Antibody Fv variants against a DUF6455 domain-containing protein

The target is a DUF6455 domain-containing protein from Rhodobacterales: MGFFSKLDKHADLMGGMADRVGLDMAEKMVDESVANGYRAAIIRCATCREAGACAQWQAEHATAEHTPAYCRNAGWFEALVTK

The starting Fv, with VH and VL each numbered sequentially, is: VH: EVQLVESGGGLVQPGGSLRLSCAASGFTFKYSFMNWVRQAPGKGLEWVGEIHTVDNSVTTHYAESVKGRFTISRDDSKNSLYLQMNSLKTEDTAVYYCARFAFGGIYDGGESTTKDPWGQGTTVTVSS VL: DIVMTQTPLSLSVTPGQPASISCKSSQSDLDDDIEVLVNWVLQKPGQSPQRLIYENSNRDSGVPDRFSGSGSGTDFTLKISRVEAEDVGVYYCMQMKNDDTFGQGTKLEIK

Structure prediction before any mutation:
């Protein structure tokens, strides 16, 4: 399994969390500055210790005002929401 | 002002126990990613462990060298972090730092800050 | 576990000259390289550590622009364009994966 295929699994978790907090990542990534931060956001998820809790939380919440407290992307998402 | 202040260091014999404290102020302590890092005399930094909140429970992770002997805990009502050290060995001799680690330069709760705060350290000496 | 390897472990630099420190991540027992984000931390003599660079290339507030971080994936570099006396200390790279791991440190001294 190659390096890029490992990041795809964590892109799903990151994208699922973005959906819950009301972000359309396809729309936001039209902005080049957002696109430049996208890979770092996936790496934060790929290096996160709470993937299981994250997946379960997403299954239990269709929408939310904020991420769970443990989310390493909380600050990045918050900045995107306020733009 | 953001501050972390460690205390509780001292001299202890091998096999003994010691409890370190870290008093936090100037930021939202609840849900923060808190860590212990140590530095043996003349050596580099070594991560000891972390504690954070997952849902309504507290989750800890430890370096293999201390797993089973050290326990990290927190008291959010007192803005305090603790490290209980049992079965101490001479190789545990170090300055112990508490630190808050943040991701993307933004701390928990969306607060903007300039740096990850580190305490001044407290010295633990394990010697016969 | 991820191993963070710094080179060199010691630098002696004439004031005003540049310095460069390399940090590489690897995972033993696997052929795959794991992509990480790296912070750079400075410990000045007699002081607590302080973060300089977060997530590869972002300078913290108050850090002089002569410090720059670069690299991605598994290879990272911290550069100081003109070393000053206040820059002496030990520089650590740090990755933030399962077990937060520091490199061995690079001691910077003035010639």
């Amino acid at each position: 399994m190659g390096f890029f295929s490992k990041l795809d699994k964590h892109a799903d978790l990151m994208g699922g969390m973005a959906d819950r907090v009301g972000l359309d990542m396809a729309e936001k990534m039209v902005d080049e500055s957002v696109a430049n931060g996208y890979r770092a956001a996936i790496i934060r998820c790929a290096t996160c210790r709470e993937a299981g809790a994250c997946a379960q939380w997403q299954a239990e919440h269709a929408t939310a005002e904020h991420t769970p407290a443990y989310c390493r992307n909380a600050g990045w998402f918050e900045a995107l929401v306020t733009k | 002002e953001v501050q972390l202040v460690e205390s509780g260091g001292g001299l202890v014999q091998p096999g003994g126990s010691l409890r370190l404290s870290c008093a936090a102020s100037g930021f939202t302590f609840k849900y923060s990613f808190m860590n212990w890092v140590r530095q043996a005399p003349g050596k580099g930094l070594e991560w000891v462990g972390e504690i954070h909140t997952v849902d309504n429970s507290v989750t800890t992770h430890y370096a293999e060298s201390v797993k089973g002997r050290f326990t990290i805990s927190r008291d959010d009502s007192k803005n305090s972090l603790y490290l209980q050290m049992n079965s101490l060995k001479t190789e545990d001799t170090a300055v112990y730092y508490c630190a808050r680690f943040a991701f993307g330069g933004i701390y928990d709760g969306g607060e903007s800050t300039t740096k990850d705060p580190w305490g001044q350290g407290t010295t633990v000496t394990v010697s016969s | 576990d991820i191993v963070m390897t710094q080179t060199p472990l010691s630098l002696s630099v004439t004031p005003g000259q540049p310095a460069s420190i390399s940090c590489k991540s690897s995972q033993s027992d696997l052929d795959d390289d794991i992509e990480v984000l790296v912070n750079w931390v400075l410990q000045k003599p007699g002081q607590s550590p302080q973060r300089l660079i977060y997530e590869n290339s972002n300078r913290d507030s108050g850090v002089p622009d002569r410090f720059s971080g670069s690299g991605s994936g598994t290879d990272f570099t911290l550069k100081i364009s003109r070393v000053e006396a206040e820059d002496v200390g030990v520089y650590y790279c740090m990755q933030m994966k399962n077990d937060d791991t520091f490199g061995q440190g690079t001691k910077l001294e003035i010639k």

All structures and changes in binding described here are computed predictions, not measurements.

The first variant carries VL K97W in CDR-L3, where the lysine rests against target T47. Were the Fv to take on this mutation, predicted binding would stay about the same, so the starting design remains the parent sequence. The tryptophan reaches target A46 as well as T47, but the pose shifts and VH H52 and V54 lose target E50. Gains and losses may cancel.

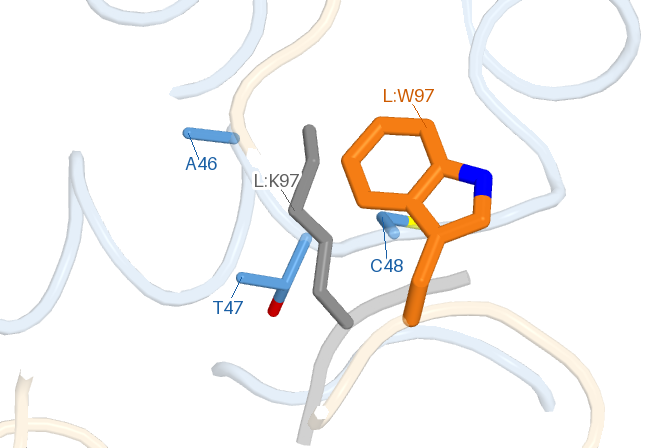
VL K97W beside target A46, T47 and C48, with the old side chain in gray, the new in orange and target residues in blue. Here and below, any dashes link polar atoms that lie close in one sampled model; the description keeps to bonds found in a majority of the models.

VL D99S changes a CDR-L3 aspartate that only grazes target R49. The variant is a weaker predicted hit than the parent sequence and is dropped. It cannot be placed reliably on the target, but a negative charge near R49 plausibly helps even with little direct contact.

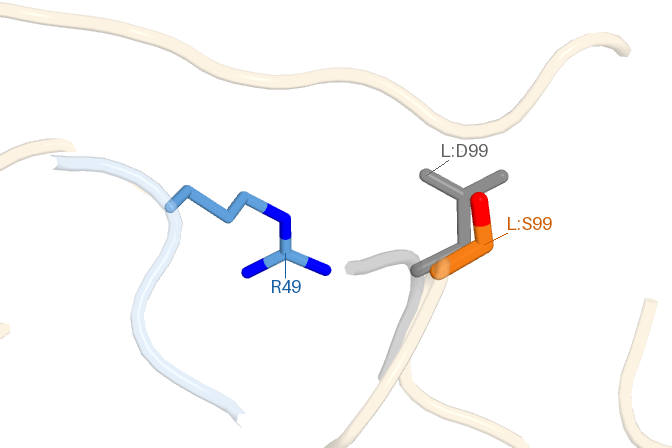
VL D99S with target R49.

VH Y31I replaces a CDR-H1 tyrosine lying against target A69. Against the parent sequence, it is predicted to leave binding essentially unchanged, and it is not kept. Isoleucine also meets A69, which suggests that this contact does not need an aromatic ring.

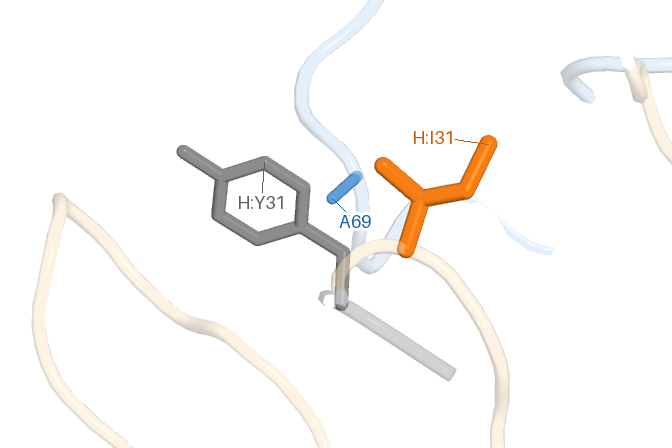
VH Y31I with target A69.

VH E50R reverses the charge of a CDR-H2 residue in marginal contact with target R49. Adopting it would bring a large predicted loss of binding, so the glutamate stays. No dependable pose emerges. Repulsion between the new arginine and target R49 is a likely cause, in line with the result for VL D99S.

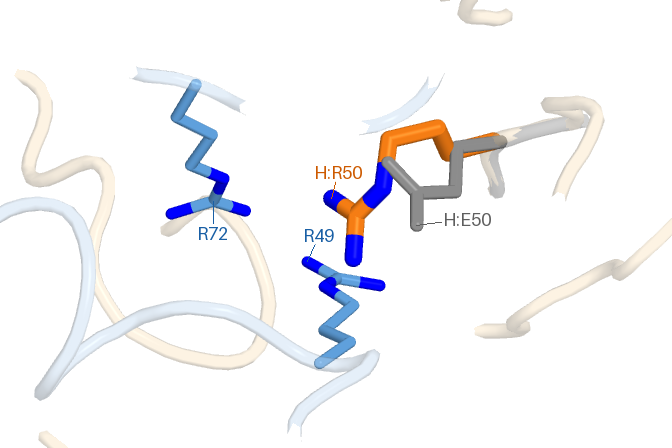
VH E50R laid onto the parent pose, with target R49 and R72.

VH F33Y, H52G and F103M come together. In the parent sequence, F33 lies against target Y70, H52 hydrogen-bonds to target E50, and F103 leans on target R72. The combination is a far weaker predicted hit and is discarded. Its placement is uncertain and no single mutation can be blamed, although glycine necessarily gives up the side chain that reached target E50.

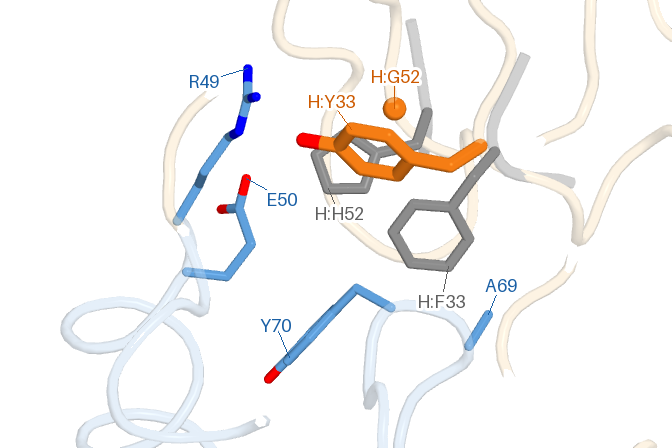
VH F33Y and H52G laid onto the parent pose, with target R49, E50, A69 and Y70.

VH H52Y alone changes the CDR-H2 histidine that hydrogen-bonds to target E50. Against the parent sequence, it is predicted to make a better binder, and it is carried forward. Tyrosine keeps the hydrogen bond and also packs against target E50 and Y70, while VL D32 eases away from target K6. The longer ring probably fills space that histidine left open while still offering a polar tip.

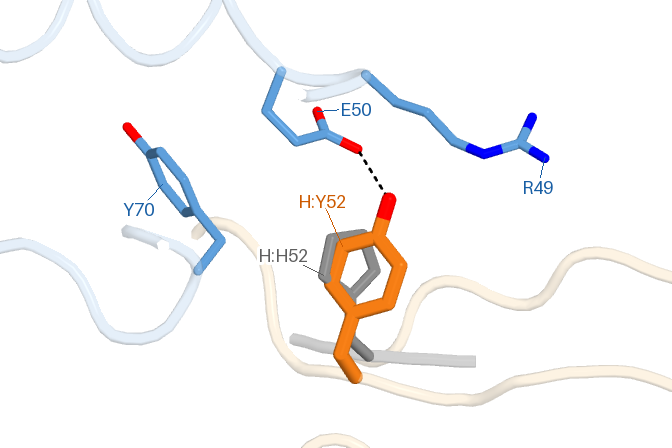
VH H52Y with target R49, E50 and Y70.

The next variant combines VH Y52H, VH V54T and VL K97Y. VH Y52 and V54 both sit against target E50 and Y70, and VL K97 against target T47. With these mutations, predicted binding would fall sharply, so none is kept. Histidine retains the hydrogen bond but loses the tyrosine's packing, the other two positions keep their partners, and the backbone hydrogen bond from VL M96 to target R72 disappears. Undoing H52Y probably contributes, and a polar threonine may add to the cost.

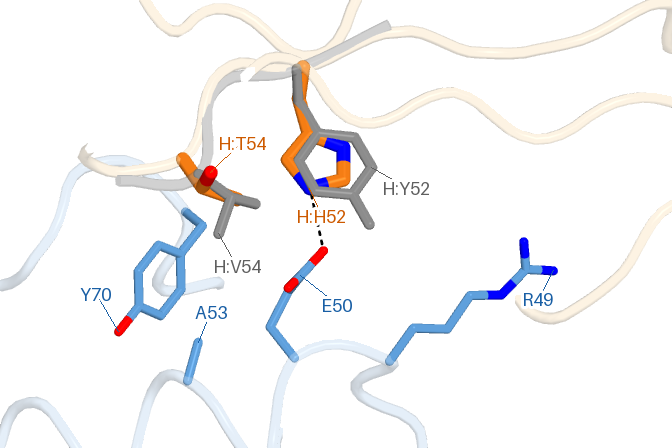
VH Y52H and V54T with target R49, E50, A53 and Y70.

VH Y52H and VL K97Y are then paired with VH F33Y, at the phenylalanine beside target Y70. This variant is a comparable predicted hit, and the parent sequence stands. VH H52 again lacks the packing, but VH Y33 hydrogen-bonds to the backbone of target Y70. VL Y97 meets target R44 and T47 and takes over from VL M96 in making a backbone hydrogen bond to target R72. Target R49 trades its salt bridge with VH E50 for a hydrogen bond from VL N98. The new bonds, or keeping VH V54, may explain why this set fares better than the previous one.

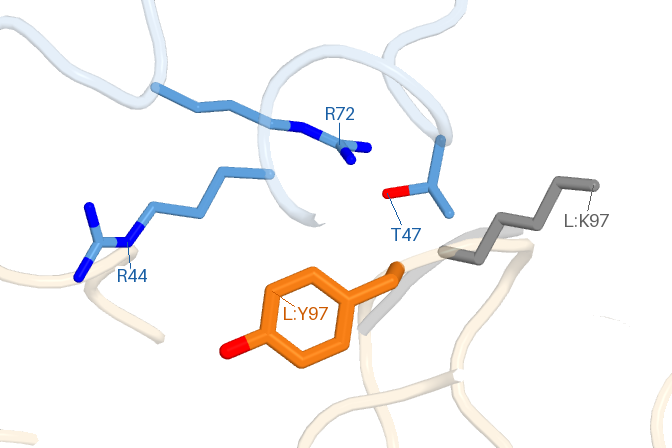
VL K97Y with target R44, T47 and R72.

VH D55I puts a hydrophobic side chain in place of a CDR-H2 aspartate that just brushes target Y70. It is predicted to make a much poorer binder than the parent sequence and is dropped. The Fv adopts a different pose, with the isoleucine against target F3 and A26. The aspartate may help maintain the original arrangement, though its slight contact does not show how.

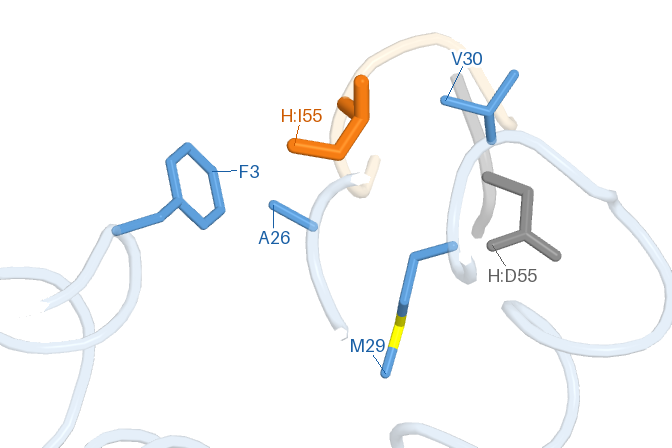
VH D55I with the parent Fv laid onto the new pose, beside target F3, A26, M29 and V30.

VH Y52W enlarges the ring that contacts target E50 and Y70. Were the Fv to take it on, the expected result would be a large loss of binding, so tyrosine stays. The variant has no reliable pose. Tryptophan lacks the hydroxyl and may be too wide for a site that accepts histidine and favors tyrosine.

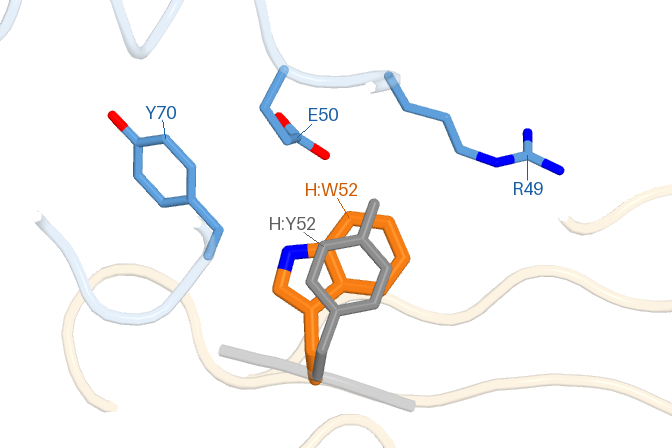
VH Y52W laid onto the parent pose, with target R49, E50 and Y70.

VH Y107L alters a CDR-H3 tyrosine that rests on target G75 and E78. The variant is modelled as a similar hit to the parent sequence and is not adopted. Leucine makes no lasting contact with the target, so the tyrosine's contacts appear to contribute little.

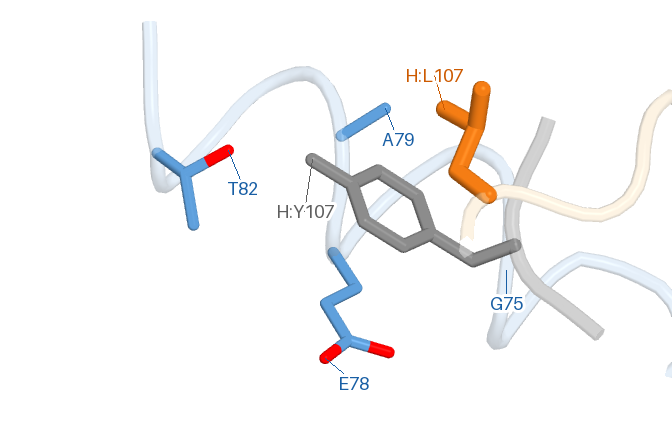
VH Y107L with target G75, E78, A79 and T82.

VL D32W replaces a CDR-L1 aspartate that now only skims target K6. Predicted binding is about level with the parent sequence, which is retained. Tryptophan hardly reaches K6 either, suggesting a peripheral position where neither charge nor bulk matters much.

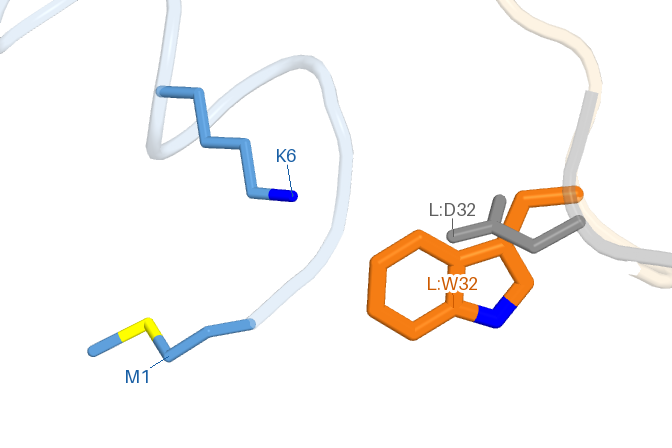
VL D32W with target M1 and K6.

VH F101W changes a CDR-H3 residue that has no persistent contact with the target. Taking it on would improve predicted binding, and it joins the parent sequence. Tryptophan makes no steady contact either, and VL E35 loses its packing against target I43, so the contacts do not explain the gain. The larger ring might support the loop from within the Fv.

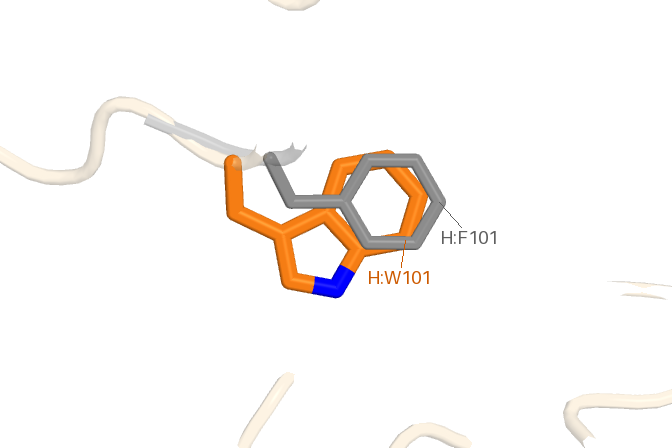
VH F101W, with no target residue close enough to be drawn.

VH F103L swaps the CDR-H3 phenylalanine against target R72 for an aliphatic residue. The variant is a far weaker predicted hit than the parent sequence and is set aside. Leucine still touches R72, so contact alone seems insufficient. An aromatic face can form a cation–π interaction with arginine, which may be what leucine lacks.

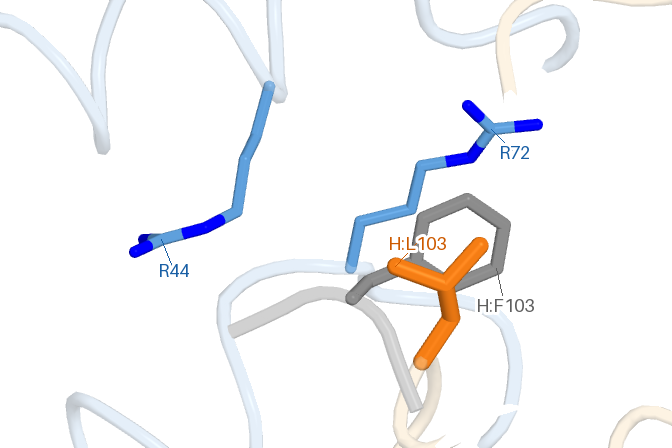
VH F103L with target R44 and R72.

Another variant combines VH F33Y, VL V36I and VL N98G. VH F33 lies against target Y70, VL V36 grazes target I43, and VL N98 makes a backbone hydrogen bond to target R49. Together the mutations are predicted to give a better binder than the parent sequence, and all three are carried forward. VH Y33 keeps its packing, hydrogen-bonds to the backbone of target Y70 and reaches target R72. VL I36 still hardly meets I43, VL G98 preserves the backbone bond, and VL E35 regains target I43. The added hydroxyl is a plausible contributor, but no variant isolates it.

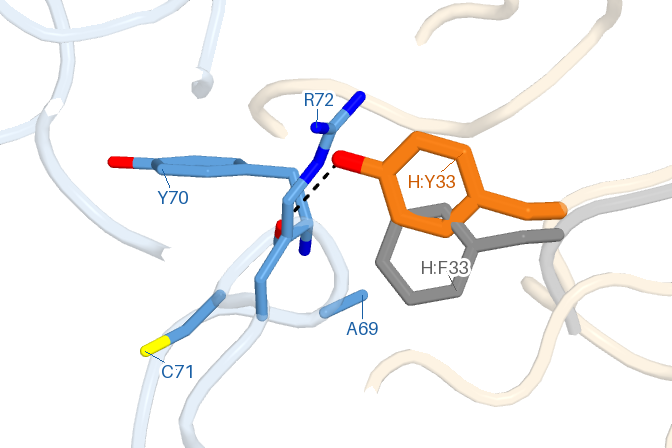
VH F33Y with target A69, Y70, C71 and R72.

VL K97R keeps the positive charge of the lysine beside target T47. With this mutation, predicted binding would be about the same, and the parent sequence is unchanged. Arginine keeps T47, packs against target A46 and hydrogen-bonds to its backbone. As with tryptophan here, extra contact brings no clear benefit, perhaps because ordering a flexible side chain offsets it.

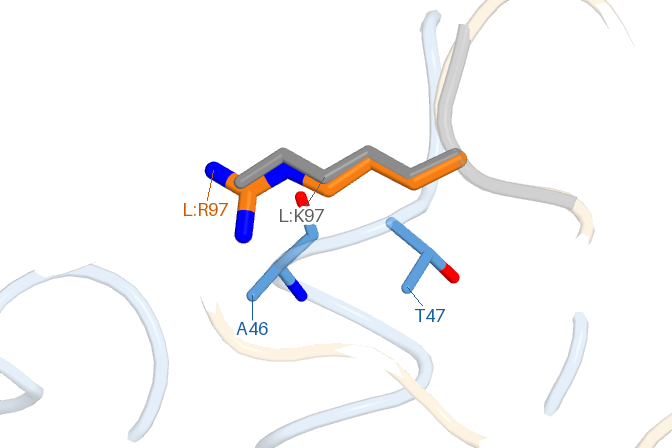
VL K97R with target A46 and T47.

The best design overall carries VH F33Y, H52Y and F101W with VL V36I and N98G. Its interface is modelled with confidence, and it is predicted to bind far better than the start: VH: EVQLVESGGGLVQPGGSLRLSCAASGFTFKYSYMNWVRQAPGKGLEWVGEIYTVDNSVTTHYAESVKGRFTISRDDSKNSLYLQMNSLKTEDTAVYYCARWAFGGIYDGGESTTKDPWGQGTTVTVSS VL: DIVMTQTPLSLSVTPGQPASISCKSSQSDLDDDIEILVNWVLQKPGQSPQRLIYENSNRDSGVPDRFSGSGSGTDFTLKISRVEAEDVGVYYCMQMKGDDTFGQGTKLEIK

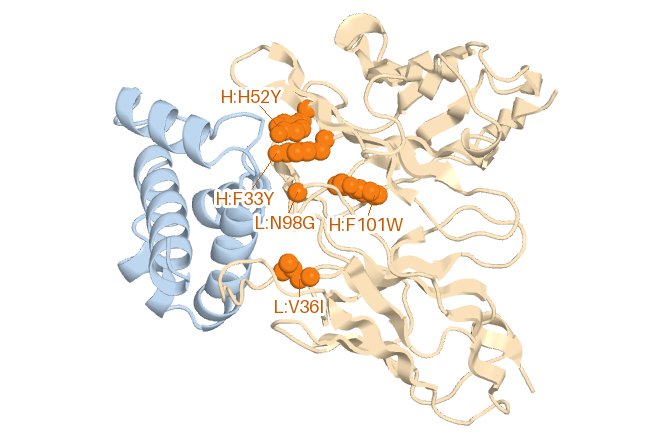
The whole final complex, with the target in pale blue, the Fv in pale orange and side chains that differ from the start as orange spheres.

Against this target, the predictions favor aromatic side chains around target E50, Y70 and R72. Tyrosines at VH 52 and 33 each combine packing with a hydrogen bond, though only the first is tested alone, and VH 103 prefers phenylalanine to leucine. VH V54 packs alongside them, and tryptophan at VH 101 helps without steady target contact.

The predictions also favor acidic partners for the target's arginines. In the final model, VH E50 and VL D99 form salt bridges with target R49, VL E35 with target R39, and VL E55 with target R44, although the last two are never varied. VL M96 and G98 add backbone hydrogen bonds to target R72 and R49 respectively. The changes to avoid are removing or reversing negative charge near target R49, putting tryptophan at VH 52, losing the ring at VH 103 and replacing VH D55 with isoleucine. VH 31 and 107 and VL 32 and 97 tolerate the single mutations tried, with no clear predicted gain.